Changing a minibinder against a UspA domain, one mutant at a time

A methionine on one of the target's helices sat in the middle of this site, surrounded by phenylalanine and leucine side chains from the binder. The target was a UspA domain-containing protein from Endozoicomonas montiporae, and the binder was a 70-residue minibinder. Nothing was tested at the bench, so all structures and effects on binding are computed predictions.

Target sequence: MIPEITNIVYATDLQAGSRPAFRMAVRLALSNNARLFFMTVIEDSNEYARRHVSLAVTDKMLKEMETESVDRLQDKMVKRLERFIEEEMEQGVEFPQGKPELHVIEGAHAEQAIIGFADRVDADLIVMGKRRKHGMDKLLVGSVANKVLKASHIPVLIVPLI

Starting binder: PSYFEEALGGPNYFPYFLLYLREVLRERARRGEGNLRLDPEQLREVFNEFSAEVDALEAEYFDEEAAAAQ

A model of the two together, with the target as the first chain:
């Protein structure tokens, strides 16, 4: 049986130059009359970074600041995703299954959050962008796409980013 | 600065702020300042400096319309 694509997950880290992956996901959603889910992951802060400044600031100050930073990041992410959608709609794009849903998910491991979300919405396809890290190709810190590819039972489309 | 470009790798900037703060504290130590502890207002000032620089870099670099016009 030829698979039907009904639900598409676009997973993004909102780094500059990610629009080509976003537009590919939109194209596929339109072509398949599919629902589109935008999601991103806020990875939990780590204790490693806190040790660098522990003598100058208290844990309470850092936790309060971190909470404000995460809240601000969520607002920024939602506004950026909304703007991407608005720009496509201004150019005449209509989403017959409704505007893309926006999801900001907190988790310790981005790939696990992406796969878990895709499972929860019965995704038929995951779309992600992938870029080379400047000067750090061997240290694939931003290799979430590779980890998703290795762990996912759902088809994954990787869109190269510059 | 190159520190932000090299360290900016995910949607959560707070770990990078902590590295930025470390550099601020190291510079103050180099200048011979005896009290390196920060009160909440001083910490807020450092955070605002960091956030403004990141916002400016993102506004310039993330401008998809300007990038597409190239």
């Amino acid at each position: 049986m030829i698979p039907e694509i009904t639900n598409i997950v676009y997973a993004t880290d909102l780094q500059a130059g990610s629009r080509p992956a976003f537009r590919m996901a939109v194209r596929l959603a339109l072509s398949n009359n599919a629902r589109l889910f935008f999601m991103t992951v806020i990875e939990d802060s780590n204790e490693y970074a806190r040790r660098h400044v522990s003598l100058a600031v208290t844990d309470k100050m850092l936790k309060e600041m971190e909470t404000e930073s995460v809240d601000r990041l969520q607002d920024k992410m939602v506004k950026r995703l909304e703007r991407f959608i608005e720009e496509e709609m201004e150019q005449g794009v209509e989403f017959p299954q409704g505007k893309p849903e926006l999801h900001v998910i907190e988790g310790a491991h981005a790939e696990q959050a992406i796969i878990g979300f895709a499972d929860r919405v019965d995704a038929d396809l995951i779309v992600m962008g992938k870029r080379r890290k400047h000067g750090m190709d061997k240290l694939l810190v931003g290799s979430v796409a590779n980890k998703v590819l290795k762990a996912s039972h759902i088809p994954v489309l990787i869109v190269p980013l510059i | 600065p190159s520190y932000f470009e090299e360290a900016l790798g995910g949607p959560n900037y707070f770990p990078y702020f902590l590295l930025y703060l470390r550099e601020v504290l190291r510079e103050r130590a180099r200048r011979g300042e005896g009290n390196l502890r920060l009160d909440p207002e001083q910490l807020r000032e450092v955070f605002n400096e960091f956030s403004a620089e990141v916002d400016a870099l993102e506004a310039e670099y993330f401008d998809e319309e300007a990038a597409a016009a190239q």

That methionine was target Met65. The binder's second and third helices covered it and a hydrophobic stretch reaching back to target Ala49, while the third helix also formed salt bridges with target Glu68, Arg72 and Lys76. Each mutant was compared with the parent sequence, meaning the best design at that point.

The predicted binding outlook for D39V with R44I was negative. Binder Asp39, in a loop, had only grazed target Met61, but Arg44 in the third helix had paired with target Glu68. Isoleucine cannot form that salt bridge, a plausible cost, although the mutant had no reliable pose to inspect.

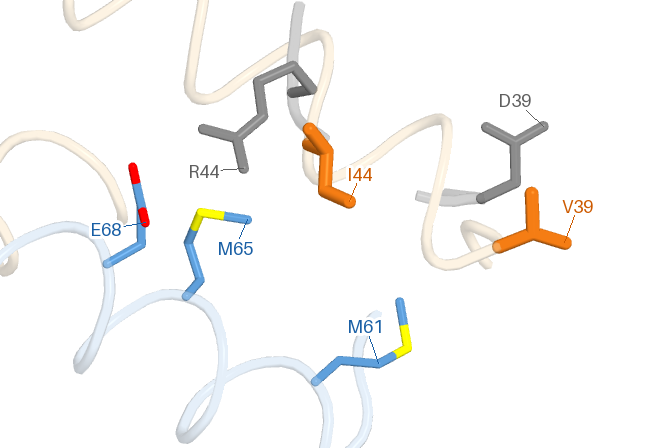
R44I and D39V near target Met61, Met65 and Glu68, with old side chains gray, new ones orange and target residues blue. Dashes in these pictures mark polar contacts in a single prediction; only those that persist from model to model count as bonds in the text.

For L38F with E64D, the computed verdict was that binding held about steady. Phe38 preserved the binder loop's backbone hydrogen bond to target Ala56 but lost leucine's contact with Val57. In the third helix, Asp64 still bonded to the backbone of target Gly17 and added contact with Ala16 and a salt bridge to Arg80. Gain and loss may have cancelled, and neither change was kept.

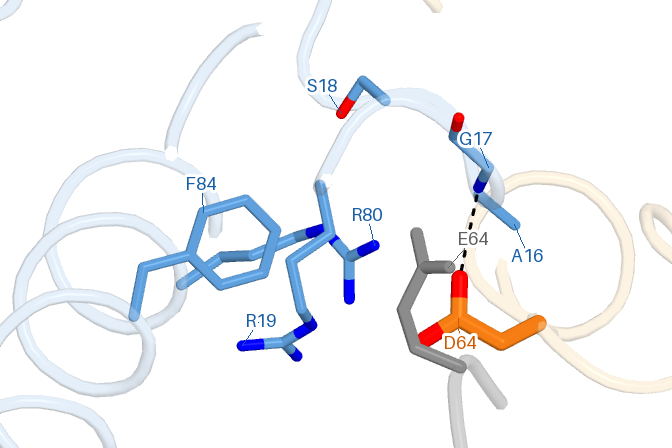
E64D beside target Ala16, Gly17 and Arg80.

Against the target, the G9A and L43Q mutant was predicted to perform worse than the parent sequence. Gly9 in the binder's first helix had hardly met the target, whereas Leu43 in the third had rested against target Val57, Met61 and Met65. A polar amide probably suited that greasy patch poorly, but the mutant could not be placed with confidence.

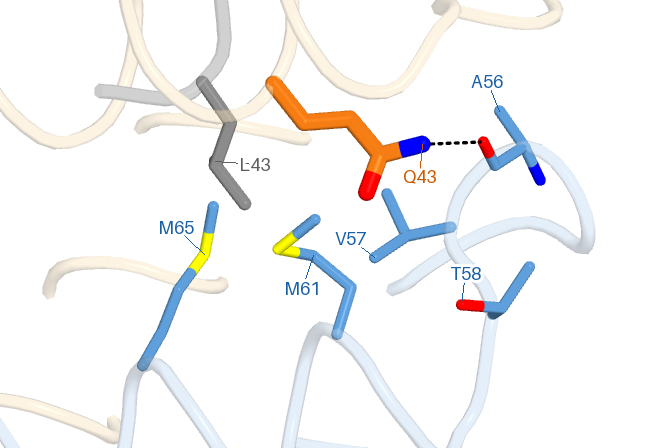
L43Q among target Val57, Met61 and Met65.

Bearing L43V alone, the binder was expected to bind about as strongly as before. Valine reached the same hydrophobic target residues as leucine, suggesting that a smaller nonpolar side chain was enough here. The parent sequence kept its leucine.

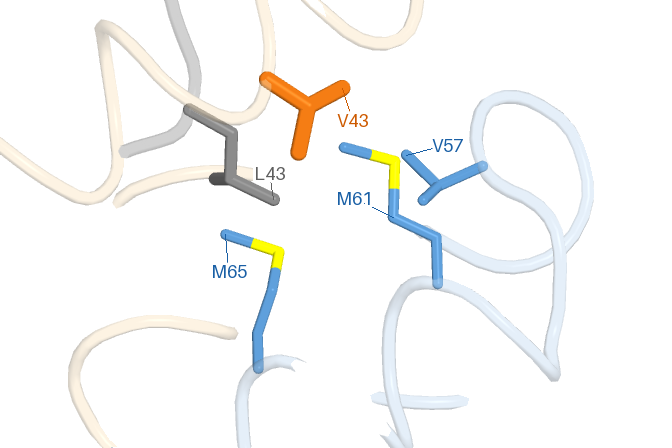
L43V with target Val57, Met61 and Met65.

L18K with L43Q was strongly unfavorable for predicted binding. Leu18, in the binder's second helix, had lain against target Ala49, Arg50 and Leu62. No dependable pose emerged, but putting a charge and an amide at largely nonpolar contacts probably undermined the packing of both helices.

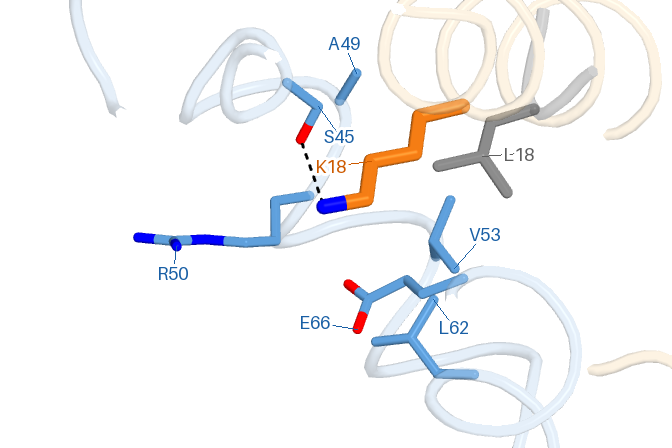
L18K near target Ala49, Arg50, Val53 and Leu62.

With P15H and A69L, the modelled outlook was positive, and both entered the parent sequence. Binder Ala69, near the end of the third helix, had lacked a steady contact, while leucine reached target Arg19. In the second helix, Pro15 had skimmed target Ala49, and histidine lightly touched Ser45 and Asn46 too. The pose shifted, costing hydrogen bonds to the backbones of target Glu43 and Gly17, so the gain could not be assigned to either change or any single contact.

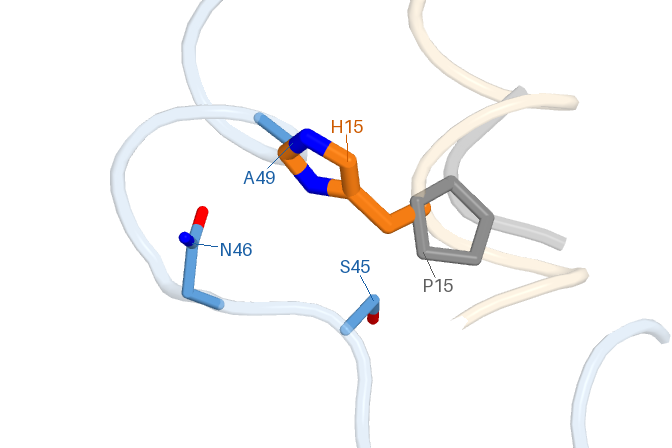
P15H beside target Ser45, Asn46 and Ala49.

The verdict on L38V with D39E was that predicted binding worsened. In the binder's loop, Val38 retained the backbone bond to target Ala56 and lay against both Ala56 and Val57, while Glu39, like aspartate, only brushed target Met61. Binder Leu43 lost touch with target Val57, but otherwise the contacts explained little.

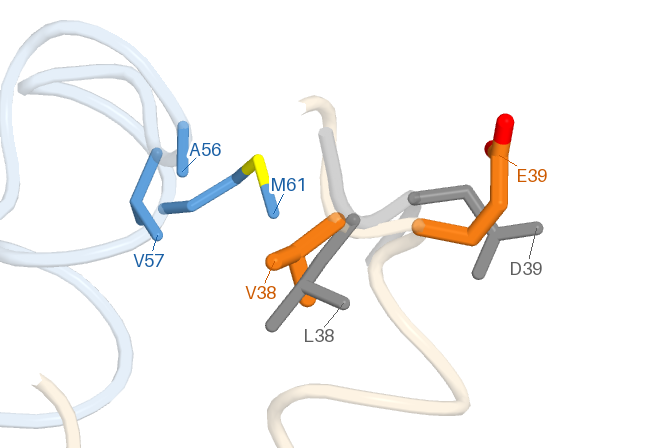
L38V and D39E with target Ala56, Val57 and Met61.

The R44H mutant performed on par with the parent sequence in the predictions and was not kept. Histidine stayed against target Met65 and replaced the salt bridge to Glu68 with packing and a hydrogen bond. A polar partner for that glutamate apparently sufficed without a full positive charge.

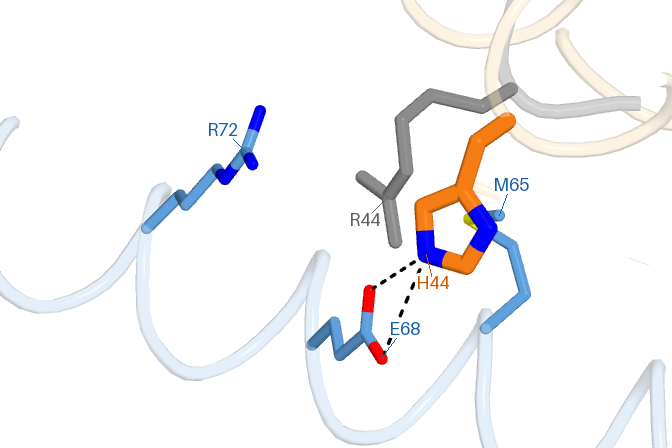
R44H near target Met65, Glu68 and Arg72.

Carrying L38Y and L43V, the binder was predicted to bind less strongly. Val43 maintained leucine's contacts, but Tyr38, though resting on target Ala56, lost both the backbone bond to it and the contact with Val57. Since L43V had been neutral in an earlier parent sequence, tyrosine was the likelier cause.

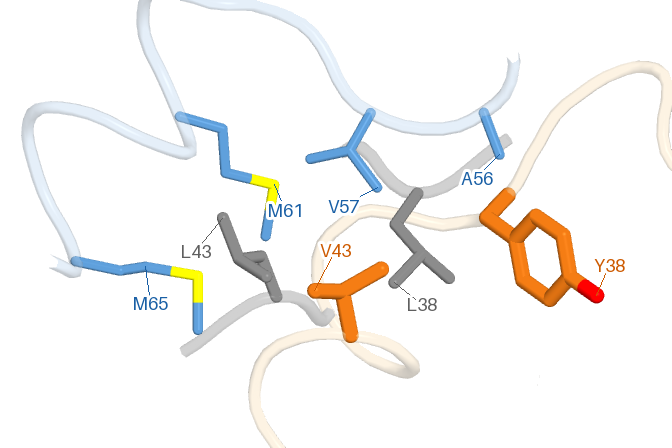
L43V and L38Y beside target Ala56, Val57, Met61 and Met65.

G9M was favorable for modelled binding and was carried forward. Glycine had made only glancing contacts around target Asp13 to Gln15 and Met77. Methionine lay against target Ala16, and its backbone hydrogen bonded to that of Gln15. Elsewhere, the backbone of binder Gly10 gained a bond to target Lys76, and binder Arg44 a salt bridge to target Glu64. Replacing a flexible glycine may have settled the first helix against the target's loop.

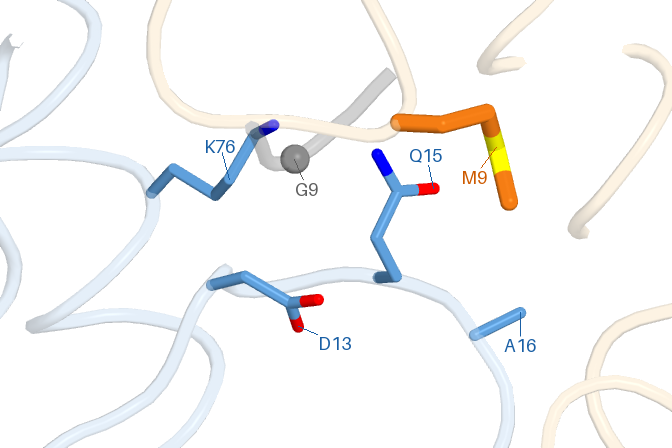
G9M with target Asp13, Gln15, Ala16 and Lys76.

Y13D had a negative computed outlook. Tyr13, in the binder's second helix, had covered target Ser69 and Arg72 and hydrogen bonded to the arginine. Aspartate managed only a bond to Ser69. The pose moved, and despite gains elsewhere, binder residues 8 to 10 lost their backbone bonds to target Gln15 and Lys76. Even beside an arginine, a negative charge seemed a poor substitute for the ring.

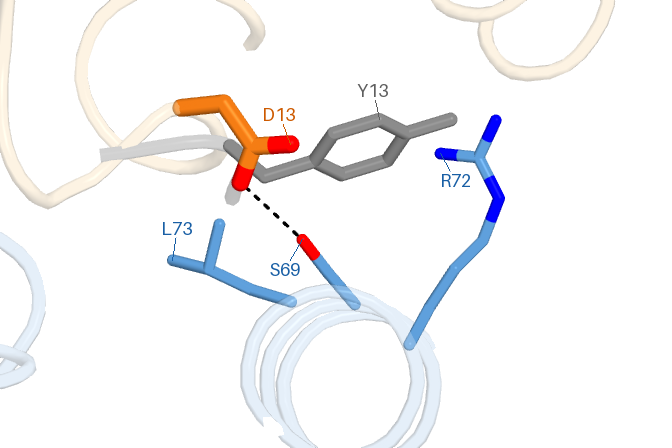
Y13D near target Ser69, Arg72 and Leu73.

For M9K with L43A, the predicted verdict was little change, and the parent sequence stood. Binder Lys9 lost the packing on target Ala16 but held the backbone bond to Gln15, hinting that the backbone mattered more there. Binder Ala43 scarcely reached its hydrophobic patch, so at least in this pairing, bulk at that position looked dispensable.

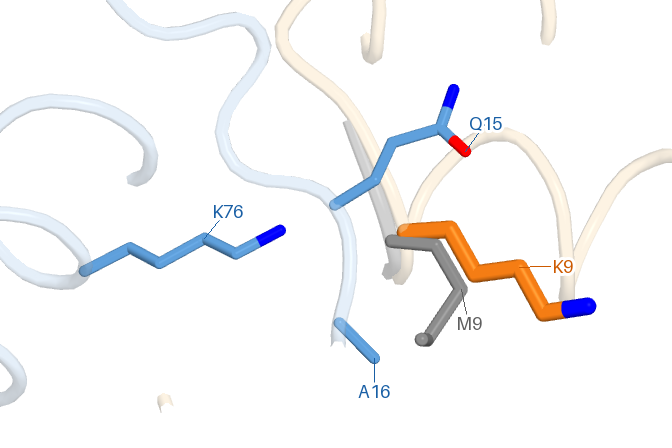
M9K beside target Gln15, Ala16 and Lys76.

Against the target, L25I was computed to do about as well as the parent sequence and was not adopted. From the binder's second helix, isoleucine met target Val53 and Ala56 just as leucine had, consistent with a nonpolar surface that accepted either shape.

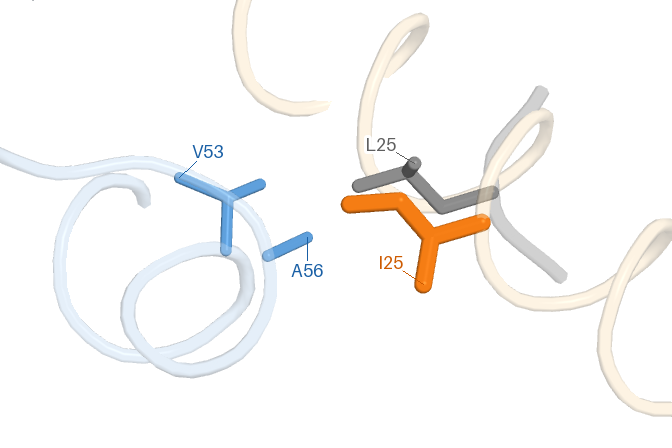
L25I with target Val53 and Ala56.

With L8A and S51Y, the binder was predicted to bind more strongly, and this became the parent sequence. Ser51 in the third helix had barely reached target Arg72, whereas tyrosine lay against it and hydrogen bonded to target Ser69. Ala8 in the first helix kept the backbone bond to target Lys76. Binder Glu58 also gained a salt bridge to that lysine, while binder Tyr13 lost its bond to Arg72. The new ring and hydroxyl offered the natural explanation, though S51Y was never tried alone.

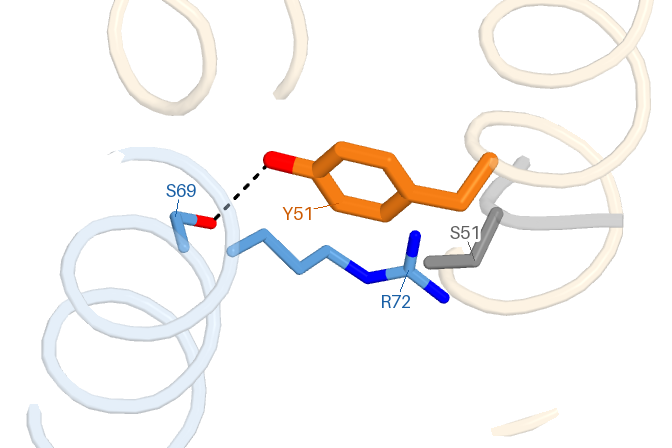
S51Y beside target Ser69 and Arg72.

F14L with P40H was unfavorable for computed binding. Phe14 in the binder's second helix had spanned target Leu62, Met65, Glu66 and Ser69, of which leucine retained only Glu66. In the third helix, His40 kept proline's contact with target Met61 and added a hydrogen bond to target Glu64. The lost aromatic coverage probably outweighed that bond.

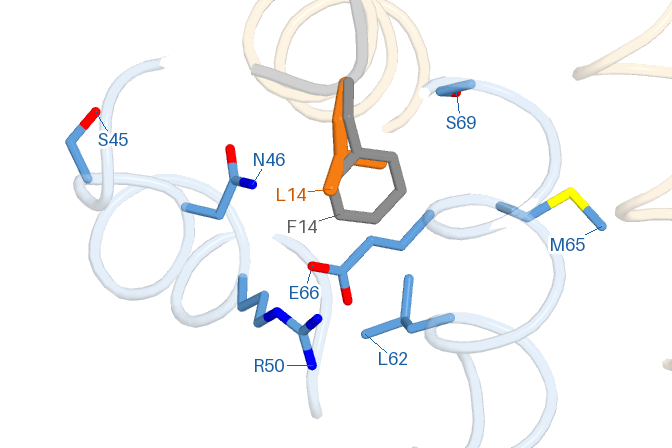
F14L among target Leu62, Met65, Glu66 and Ser69.

The predicted outlook for Y13F with L36M was negative. Binder loop position 36 only grazed target Ala56 with either side chain. Phe13 stayed on target Ser69 and Arg72 but lost Leu73, and binder Tyr51 lost its bond to Ser69. The Tyr13 hydroxyl may have helped organize this cluster, although the pair did not isolate it.

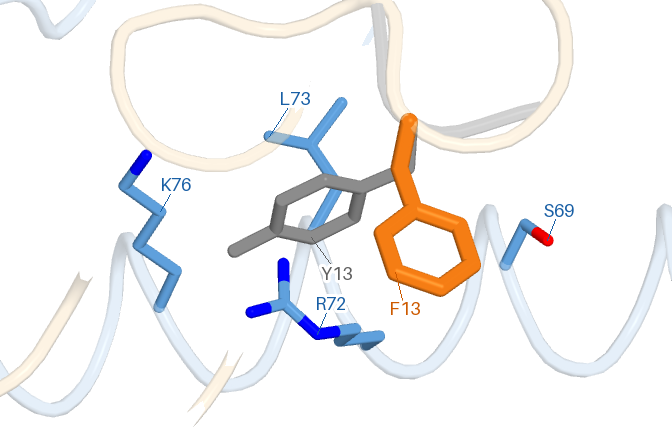
Y13F with target Ser69, Arg72, Leu73 and Lys76.

The verdict on L18F with L21M was a large drop in predicted binding. In the binder's second helix, Phe18 kept target Ala49 and Arg50 and added Val53 and Leu62, while Met21 touched Val53 as leucine had. Those contacts did not explain the drop. Crowding was one possibility, and touching more of the target was clearly no guarantee of a better result.

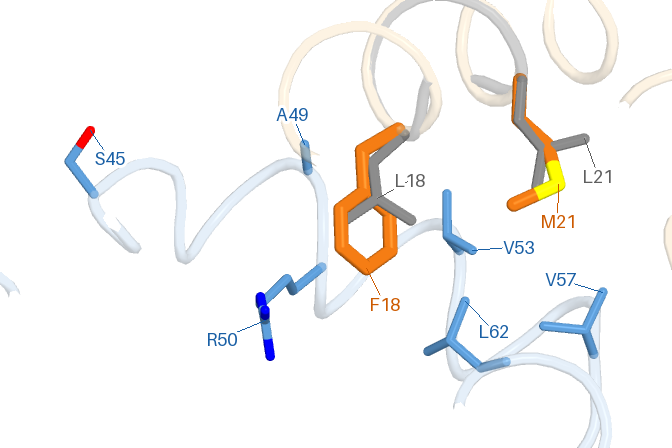
L18F and L21M near target Ala49, Arg50, Val53 and Leu62.

The F47H and E58T mutant performed far worse than the parent sequence in the modelling. Both changes lay in the binder's third helix. His47 held on to target Met65 but lost Glu68, and Thr58 gave up glutamate's packing and salt bridge with target Lys76. A more polar ring beside the methionine and a missing charge pair could each have contributed.

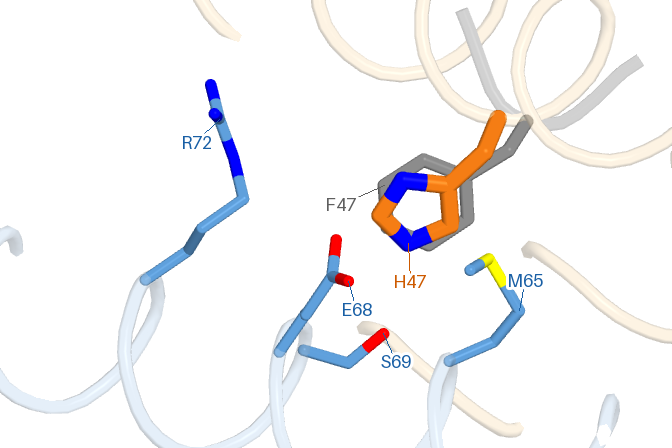
F47H beside target Met65, Glu68, Ser69 and Arg72.

Bearing N12R and D55A, the binder was expected to bind far less strongly. Asn12, in a binder loop, had hydrogen bonded to the backbone of target Glu43, and Asp55 in the third helix had paired with target Arg72. Arginine may have been too long for the first site, and alanine could not supply the charge at the second, but there was no trustworthy pose to confirm either idea.

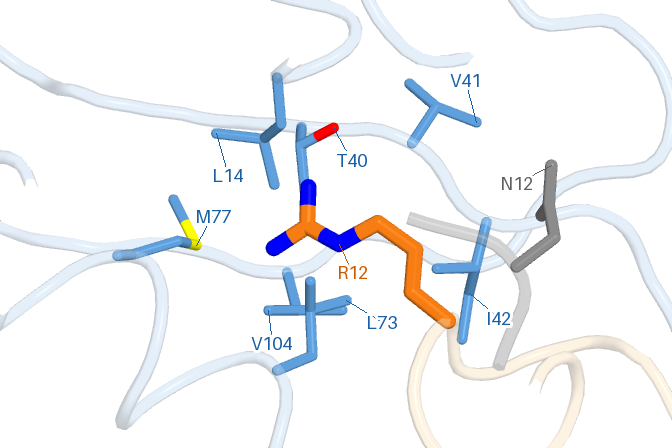
N12R laid onto the earlier design's pose, near target Ile42, Leu73 and Met77.

The best design overall was the one that emerged from L8A with S51Y, which also carried G9M, P15H and A69L. Its predicted binding was far better than that of the starting binder, and its interface was modelled with confidence.

Final binder: PSYFEEAAMGPNYFHYFLLYLREVLRERARRGEGNLRLDPEQLREVFNEFYAEVDALEAEYFDEEAAALQ

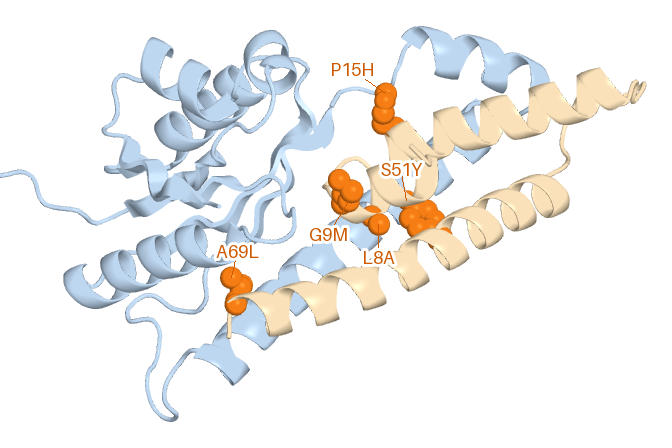
The whole final complex, with the target pale blue, the binder pale orange and side chains that differ from the start as orange spheres.

Taken together, the predictions favored a hydrophobic center, with binder Phe14, Phe17 and Phe47 around target Met65 and leucines at binder positions 18, 21 and 25 along target Ala49 to Ala56. Binder position 25 accepted isoleucine, and position 43 tolerated smaller nonpolar residues. Beside that center, they favored tyrosines at binder positions 13 and 51 over target Ser69 and Arg72, acidic residues at 55 and 58 facing target Arg72 and Lys76, and arginine or histidine at 44 facing target Glu68.

At the edges, the favored design held the target's backbone through binder Asn12 and the main chain of Leu38. It had methionine at position 9, where lysine also seemed acceptable, and carried His15 and Leu69, which helped as a pair. The predictions argued against polar residues at binder positions 18 and 43, extra bulk around 18 and 21, smaller or more polar replacements for the central phenylalanines, replacing Tyr13, and leaving the target's charged residues without partners. Most of those warnings came from paired changes, so they apply more firmly to the combinations than to any one residue.